The site on 6-phosphogluconate dehydrogenase (gndA) from Haloferax volcanii poses a mixed chemical problem. Glycine-rich loops offer mostly backbone, while several aspartates, an arginine and scattered hydrophobic side chains each call for a different kind of partner. Variants of a 127-residue nanobody were compared at this site, each against the current lead. All structures and outcomes were computed rather than measured, so experiments might show different effects on binding.

Target sequence: MQLGVIGLGRMGRIVVDRVLDAGHEVVAFDLSAEAVAAAADAGAEPADSVADLVDRLGDDKRIWLMVPAGDAVDATLDDLDPHLDGDDVVVDGGNSHFEESVRRAEACSAAYLDCGTSGGPAGAELGFSLMVGGPQWAYDELTPVFDAVATGPDGHGHMGDSGSGHYVKMVHNGVEYALMQAYGEGFELLAEGRYDLDLESVAKTWNNGAVIRSWLLELCEEAFREEGSDLGDVDDHVAGGSTGTWTVQEALEQEVPVPLIYQSLAERFGSRADDRFSRRLANRLRYGFGRHEVARKDD

Starting nanobody: QVQLVETGGGLVQPGGSLRLSCTASGFTFMRYTMNWVRQAPGKGLEWLSLIGYWGVSTYYADSVKGRFTISRDNAKNTLYLQMNSLQPDDTAVYFCARLTFKENPGSGFRTMTFDVWGQGTQVTVSS

Predicted complex (target, then binder):
């Protein structure tokens, strides 16, 4: 089939490359001239604008968005909408908040699929895990594209109604935060504990048959291999947290307790502070209480 | 070396028009998407408009849609902003900015940012 792809960063290029490798045709556009030229060198048909991309697509347009989350998605949809009708399908493969995806699905003239995309740059080799929300018929229509982009036939699925794809992806990232924190604490105990251990070897051993095996643990092994068991000069400042924050906010709104995800997010925030007001006050209170107690006893 | 210079600012009465120019040097202008951004007194930066490197794609913030027109002349390395129906709320320093992307190396997703800015030109709308 013919697929329009708008947004040609690393993730959008993986979509282009995999769809082309599966024998489909791609019309590609990006605000970077270099990105469009690179997609064209790979076999995509370049477009000069969103309008030009739409003109190059036939009836029943199928368009995959890999643009930055936020206003860029809305601007792209505004540009597309005059050319769309109910037989067209737009896939938002970006990293939008699920409530924005619901709003966009309601406003879009085409069927709108919100597609949570997991796998990062490794998706080039391995394919992605795709969590898709929106109309069932539109999901079914795009199955040949999802087959090409996903890691395999089970690497994509229809999650439910509009917004459910980005919602499930959001929760996945919350779980990822908790798992990263748990591995971090475990390896810290091993590193600072009573034995002199080769942490690359520990991670490798755990990932070959232990219950806690995972892709994250494979990345731990790689990190220790590349940086050493002491992690070299790797800084303890942990950036990011937006999707973890979204997960916690949703959990609070739904009154579903997620204490491990909460704590993992709090640890990230704490990693950014060098001088904690709360600890300074606690120290002062201990000094004040002890000194005050002594004075009152003699009085 | 890489430089953007805005001109064309000034004092204008409400309802009036003004055309800003931004001259680029030190890079291949026709390969870059360009933007206009403004900062009103005591406020943060407000993105206004974007034009693709071929001059075909244009996008506008709701606050200026229908009143402002972005254009470019790649032969002259110049970006333009035609501003019509100006109101006192349009009083600001206006900057041109070159679009770039910052990629998250873990997720692979990217965000838009601006890597080259002009010094800005003052636009004042007052009777």
């Amino acid at each position: 089939m013919q697929l329009g792809v708008i947004g040609l960063g690393r993730m959008g290029r993986i979509v282009v490359d995999r769809v082309l490798d599966a024998g489909h045709e791609v019309v590609a556009f990006d605000l970077s001239a270099e990105a469009v030229a690179a997609a064209a060198d790979a076999g995509a048909e370049p477009a000069d604008s969103v309008a030009d991309l739409v003109d190059r697509l036939g009836d029943d347009k199928r368009i995959w968005l890999m643009v930055p989350a936020g206003d860029a998605v809305d601007a792209t949809l505004d540009d597309l909408d005059p050319h769309l009708d109910g037989d067209d399908v737009v896939v938002d493969g970006g990293n939008s908040h699920f409530e924005e995806s619901v709003r966009r699905a309601e406003a879009c003239s085409a069927a709108y699929l919100d597609c949570g995309t997991s796998g990062g740059p490794a998706g080039a080799e391995l394919g992605f895990s795709l969590m898709v929300g929106g109309p069932q018929w539109a999901y079914d229509e795009l199955t040949p594209v999802f087959d090409a982009v996903a890691t395999g036939p089970d690497g994509h699925g229809h999650m439910g109604d509009s917004g459910s794809g980005h919602y499930v992806k959001m929760v996945h990232n919350g779980v990822e935060y908790a798992l990263m924190q748990a591995y971090g604490e475990g390896f810290e105990l091993l590193a600072e504990g009573r034995y002199d251990l080769d942490l690359e070897s520990v991670a490798k051993t755990w990932n070959n048959g232990a219950v806690i095996r995972s892709w994250l643990l494979e990345l731990c092994e790689e990190a220790f291999r590349e940086e050493g068991s002491d992690l070299g000069d790797v800084d303890d400042h942990v950036a990011g947290g937006s999707t973890g924050t979204w997960t916690v906010q949703e959990a609070l709104e739904q009154e579903v307790p997620v204490p491990l995800i909460y704590q993992s997010l709090a640890e990230r925030f704490g990693s950014r502070a060098d001088d904690r007001f709360s600890r300074r006050l606690a120290n002062r209170l201990r000094y004040g209480f002890g000194r005050h107690e002594v004075a009152r006893k003699d009085d | 070396q890489v430089q953007l210079v805005e001109t064309g600012g000034g004092l204008v009465q409400p309802g009036g028009s003004l055309r800003l120019s931004c001259t680029a040097s030190g890079f291949t202008f026709m390969r870059y998407t360009m933007n206009w951004v403004r900062q009103a007194p005591g406020k943060g930066l407000e993105w206004l408009s974007l034009i693709g490197y071929w001059g075909v794609s244009t996008y506008y913030a709701d606050s200026v849609k229908g009143r402002f027109t972005i254009s470019r002349d790649n032969a002259k390395n110049t970006l333009y902003l035609q501003m019509n129906s100006l109101q006192p709320d349009d009083t600001a320093v206006y900057f041109c900015a070159r679009l770039t992307f910052k990629e998250n190396p873990g997720s692979g997703f990217r965000t838009m940012t601006f890597d080259v800015w002009g010094q800005g030109t003052q636009v004042t709308v007052s009777s």

Numbering is sequential along each chain and follows no antibody scheme. In the starting model, binder Thr33, Leu50, Tyr53 and Leu99 surrounded target Leu31. In CDR2, Trp54 and Tyr59 hydrogen-bonded to target Asp48 and Asp79, respectively. CDR3 supplied salt bridges from Glu103 to target Arg10 and from Arg110 to target Asp30, along with hydrophobic packing by Phe109 and Met112.

F109Q, in CDR3, scored far below the starting design. The phenyl ring had rested against target Met11, Met66, Gly94 and Asn95, whereas the glutamine variant could not be placed reliably on the target. Methionine side chains and flat stretches of backbone suit an aromatic ring, and a flexible, polar amide was probably a poor substitute.

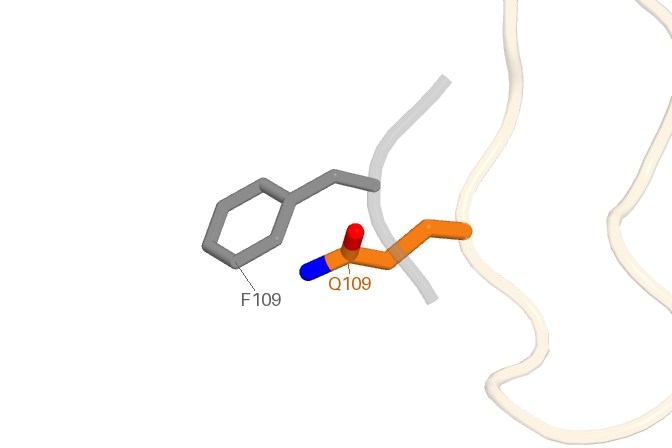
F109Q is shown with the old binder overlaid on the new pose, the old side chain in gray and the new in orange (target residues, where drawn in close-ups, are blue). The close-ups each come from a single predicted structure, whose polar contacts are dashed; the discussion ignores those that don't recur across predictions.

F101Y also fell far below the starting design. Binder Phe101, in CDR3, had only grazed target Asp30, Leu31, Ser32 and Pro68, yet adding a hydroxyl left no dependable model of the complex. Such light contacts did not explain the size of the loss, although the hydroxyl may have lacked room or a hydrogen-bond partner.

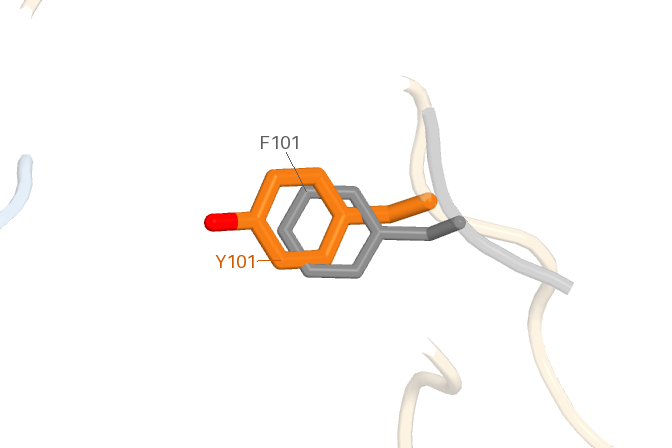
F101Y is shown with the old binder superposed on the new pose.

The CDR2 change G52A gave a variant that scored far below the start. Binder Gly52 had made no consistent contact with the target, and with alanine the binding mode became uncertain. Lost contacts could not account for this. The loop may need a backbone conformation favored by glycine, or have no space for a methyl group.

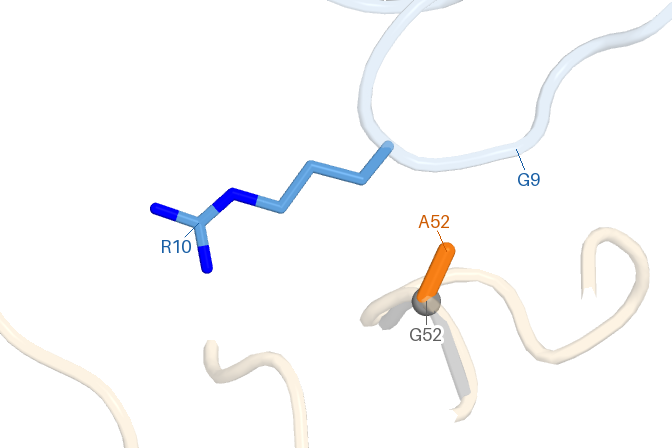
G52A is shown with target Gly9 and Arg10, the old binder overlaid on the new pose.

Together, V56W and S57Q scored far below the starting design. In CDR2, Val56 had lain against target Ser49, while Ser57 had brushed target Phe29, Asp48, Ser49 and Val50. The variant had no well-defined placement. Both replacements were larger, which suggested crowding, but their effects could not be separated.

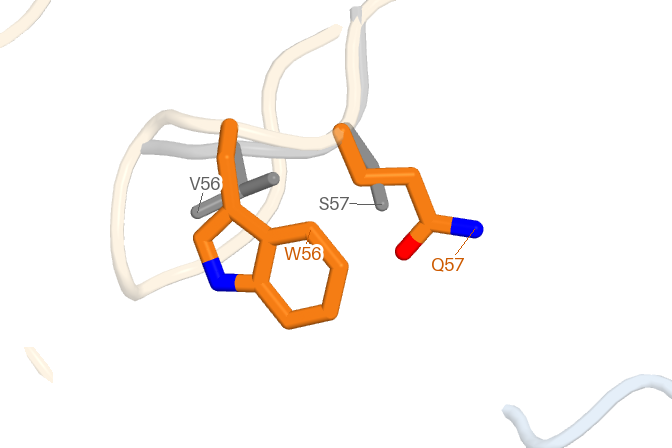
V56W and S57Q are shown with the old binder laid over the new pose.

With E103M, the design again scored far below the start. Binder Glu103 had both packed against target Arg10 and formed a salt bridge with it, and no trustworthy pose remained after the change. Methionine keeps a similar reach but has no charge, so the carboxylate was probably the important part.

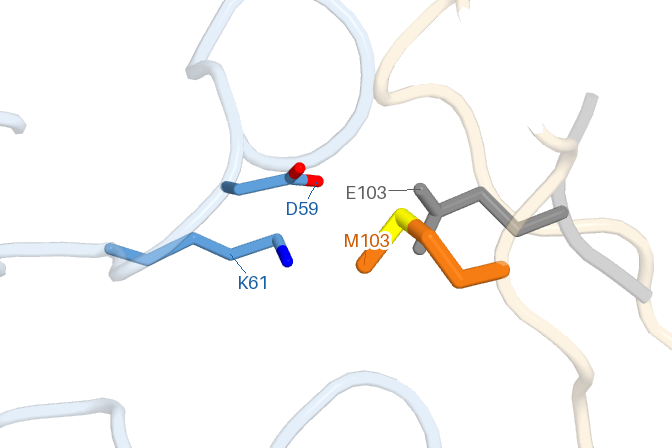
E103M is shown with target Asp59 and Lys61, the old binder superposed on the new pose.

The variant combining Y53W and V56A scored above the starting design and became the current lead. Binder Tyr53 had contacted target Leu31, Ser32 and Ala33. Tryptophan kept those contacts, extended to target Phe29, Val36 and Asp48, and hydrogen-bonded to the backbone of Asp30. Binder Ala56, meanwhile, retained only a trace of valine's contact with target Ser49. The broad indole, which offers both packing surface and a hydrogen-bond donor, was a plausible source of the gain, although neither change was tested alone.

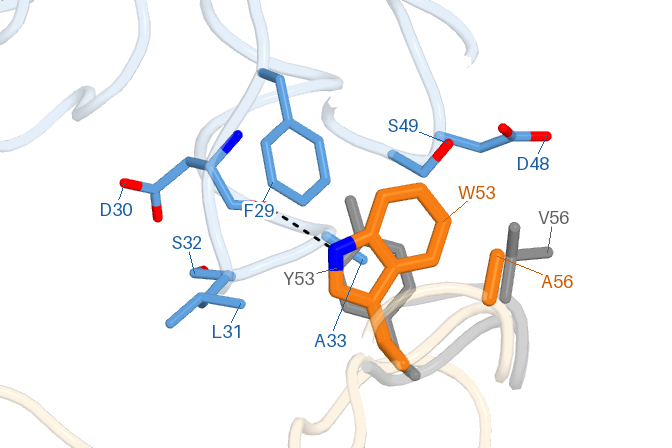
Y53W and V56A are shown with target Phe29, Asp30, Leu31, Ser32, Ala33, Asp48 and Ser49.

T33V with S107N scored far below this new lead. Thr33, in CDR1, had packed against target Leu31 and hydrogen-bonded to its backbone, while Ser107, in CDR3, had lightly touched target Met11, Gly120 and Pro121. The variant could not be positioned with confidence. Valine put a methyl where a hydroxyl had met the backbone, and asparagine added bulk near a glycine-proline segment, so either might have fitted poorly.

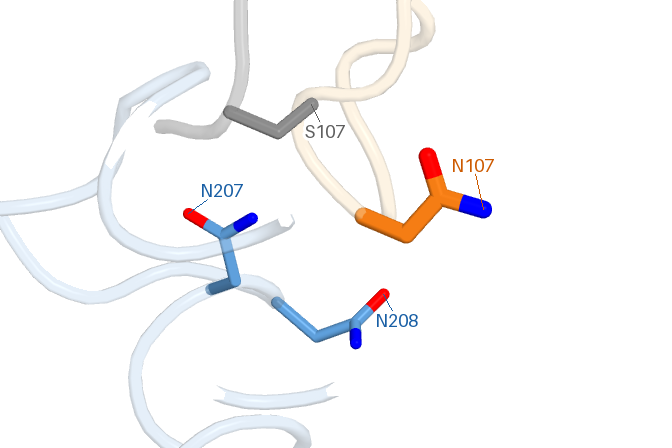
S107N is shown with target Asn207 and Asn208, the old binder overlaid on the new pose.

Pairing W54E with G108S put the design below the current lead. Binder Glu54 still packed against target Asp48, but lost tryptophan's hydrogen bond and brought like charges together. Binder Ser108 packed against target Met11, which glycine had only skimmed. Elsewhere, binder Phe101 gained packing with target Leu31 and Ser32, and Glu103 gained a hydrogen bond to the backbone of target Arg10. However, binder Thr33 lost its packing with target Leu31, as did Trp53 with target Phe29 and Asp48. The interface appeared to have shifted, and this variant alone could not show which change was responsible.

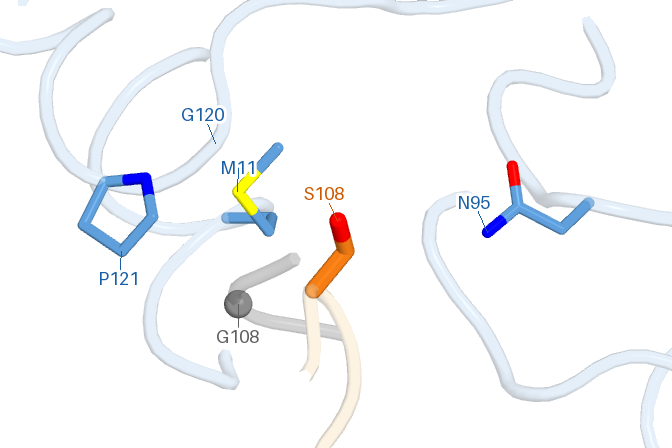
G108S is shown with target Met11, Asn95, Gly120 and Pro121.

W53Y plus A56Q scored far below the current lead. Binder Trp53 had spanned a broad patch around target Leu31, and Ala56 had scarcely reached target Ser49. Their replacement left the pose uncertain. Since the starting design had accommodated Tyr53, the longer side chain at position 56 may have added to the cost of removing the indole.

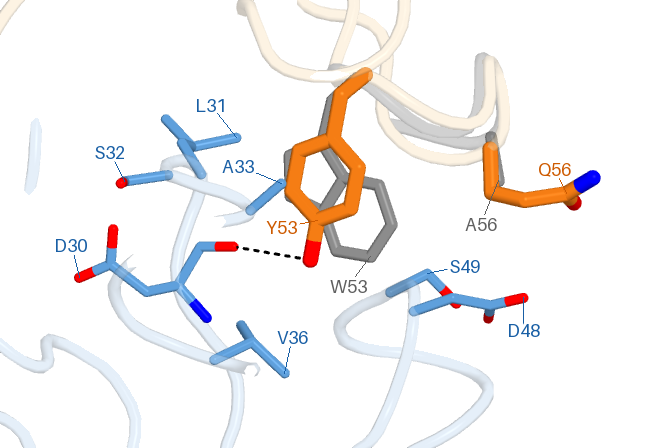
W53Y and A56Q are shown with target Asp30, Leu31, Ser32, Ala33, Val36, Asp48 and Ser49.

A variant carrying W53Y and F101Y likewise landed far below the current lead. In the lead, binder Phe101 packed against target Pro68, and Trp53 hydrogen-bonded to the backbone of target Asp30. No reliable complex emerged with tyrosine at both positions. This agreed with the earlier result for F101Y alone, so it said little about position 53.

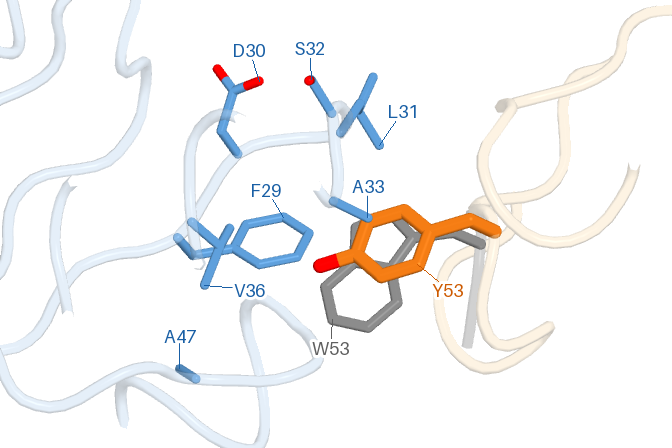
W53Y is shown with target Phe29, Asp30, Leu31, Ser32, Ala33, Val36 and Ala47.

T33A with S107T scored above the current lead, and both changes were carried forward. Binder Ala33 still packed against target Leu31 but gave up the hydrogen bond to its backbone. Binder Thr107 made the same faint contacts as serine with target Met11, Gly120 and Pro121. The contacts did not explain the gain, and neither change could be credited alone. The hydrogen bond was evidently dispensable in this combination, which made its loss an unlikely sole cause of the result for T33V with S107N.

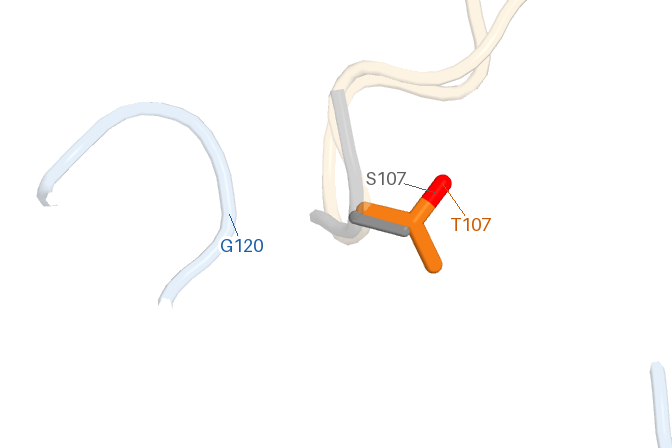
S107T is shown with target Gly120.

W54E on its own scored about level with the current lead and was not kept. In this background, binder Trp54 packed against target Asp48 without a hydrogen bond. Glutamate preserved the packing despite the neighboring negative charge. The large ring therefore seemed to contribute little, and suspicion for the earlier loss shifted toward G108S, although the two backgrounds differed.

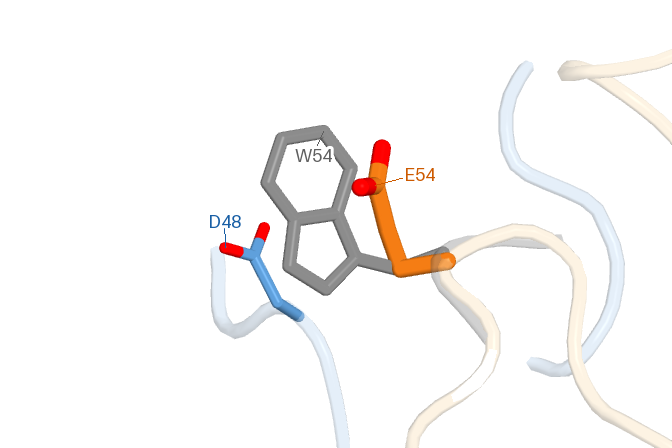
W54E is shown with target Asp48.

Combining E103K and T107S dropped the design far below the current lead, with no dependable pose. Lysine put a positive charge where binder Glu103 had paired with target Arg10, while T107S restored the starting residue at a position with only marginal contacts. Charge reversal was the likelier cause, in keeping with E103M, though it was not isolated.

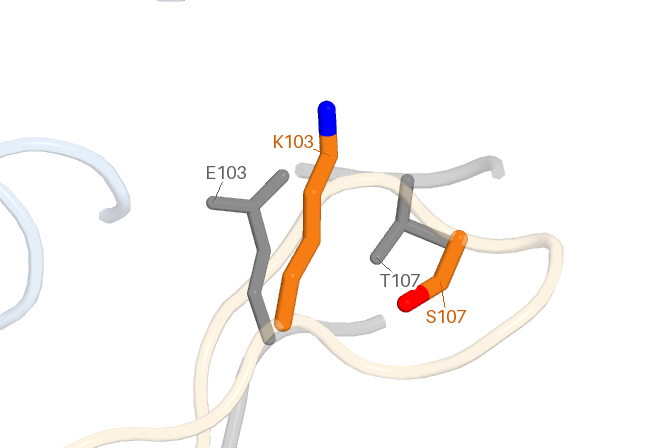
E103K and T107S are shown with the old binder superposed on the new pose.

W54S scored above the current lead and replaced it. Binder Ser54 kept the packing against target Asp48 and added a hydrogen bond to its backbone. A short hydroxyl side chain probably reached a backbone group that neither tryptophan nor glutamate had engaged in this background, without bringing another negative charge to the aspartate.

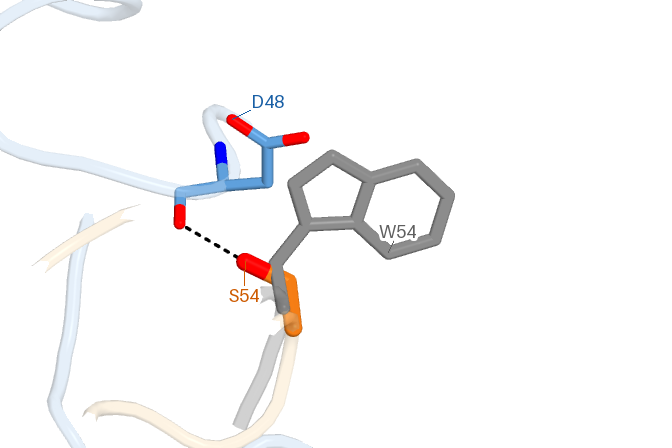
W54S is shown with target Asp48.

S54R together with R110T scored far below the current lead. Binder Arg54 traded the backbone hydrogen bond for a salt bridge with target Asp48. Binder Thr110 lost arginine's salt bridge with target Asp30 and only grazed Gly9 and Pro68. Binder Phe101 and Met112 gained packing with target Leu31 and Ala72, respectively, but binder Arg31 lost its backbone hydrogen bond and packing with target Ala33, and Trp53 lost its packing with target Asp48. The new ion pair apparently could not make up for the old one, although neither change was examined separately.

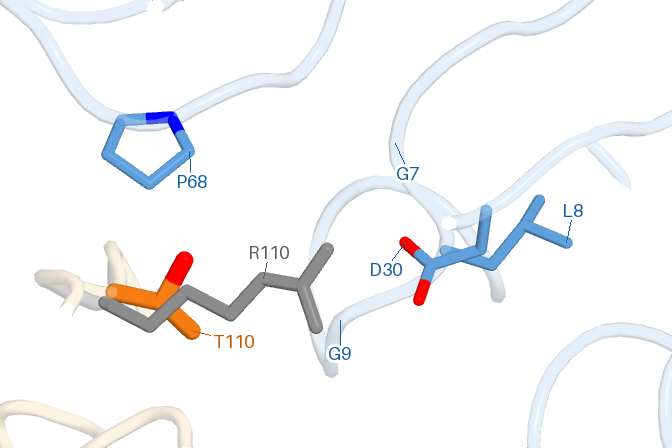
R110T is shown with target Gly7, Leu8, Gly9, Asp30 and Pro68.

The best design overall was the lead obtained with W54S, which differed from the start by T33A, Y53W, W54S, V56A and S107T. It scored far above the starting design, and its interface was predicted with confidence.

Final sequence: QVQLVETGGGLVQPGGSLRLSCTASGFTFMRYAMNWVRQAPGKGLEWLSLIGWSGASTYYADSVKGRFTISRDNAKNTLYLQMNSLQPDDTAVYFCARLTFKENPGTGFRTMTFDVWGQGTQVTVSS

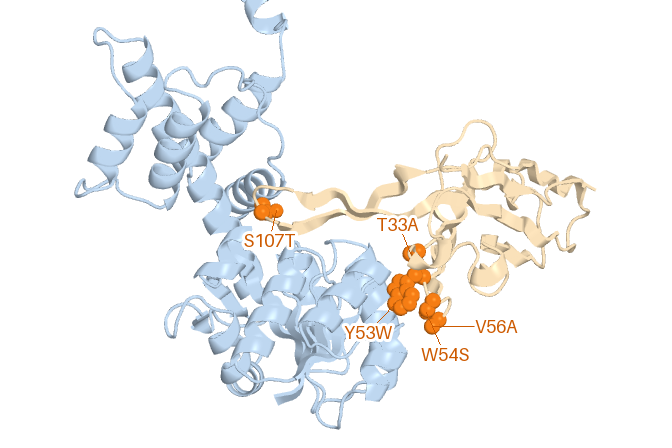
The whole final complex is shown with the target in pale blue, the binder in pale orange and the side chains that differ from the start as orange spheres.

Taken together, the predictions favored a CDR3 with Phe109 against target Met11 and Met66, an acidic residue at binder position 103 facing target Arg10, and probably arginine at 110 facing target Asp30. In CDR2, they favored Trp53 spread over the target's Leu31 loop, accompanied by a small Ala56, and a short hydrogen-bonding Ser54 at the backbone of target Asp48. Binder Ala33 and Thr107 were favored as a pair. The modelled interface also included binder Leu50 and Leu99 on target Leu31, Tyr59 on target Ala75 and Asp79, Met112 on target Pro68, and Arg31 on target Ala33, though none of these was varied.

The predictions argued against a polar amide at binder position 109, loss of the negative charge at 103, a ring hydroxyl at 101 and even a methyl group at 52. Less certainly, because the changes came in pairs, they also disfavored larger side chains at 56, 57 and 108, and Val33 combined with Asn107. Positions with little or no target contact were not necessarily free to change, since some of the smallest additions there brought large losses in predicted binding.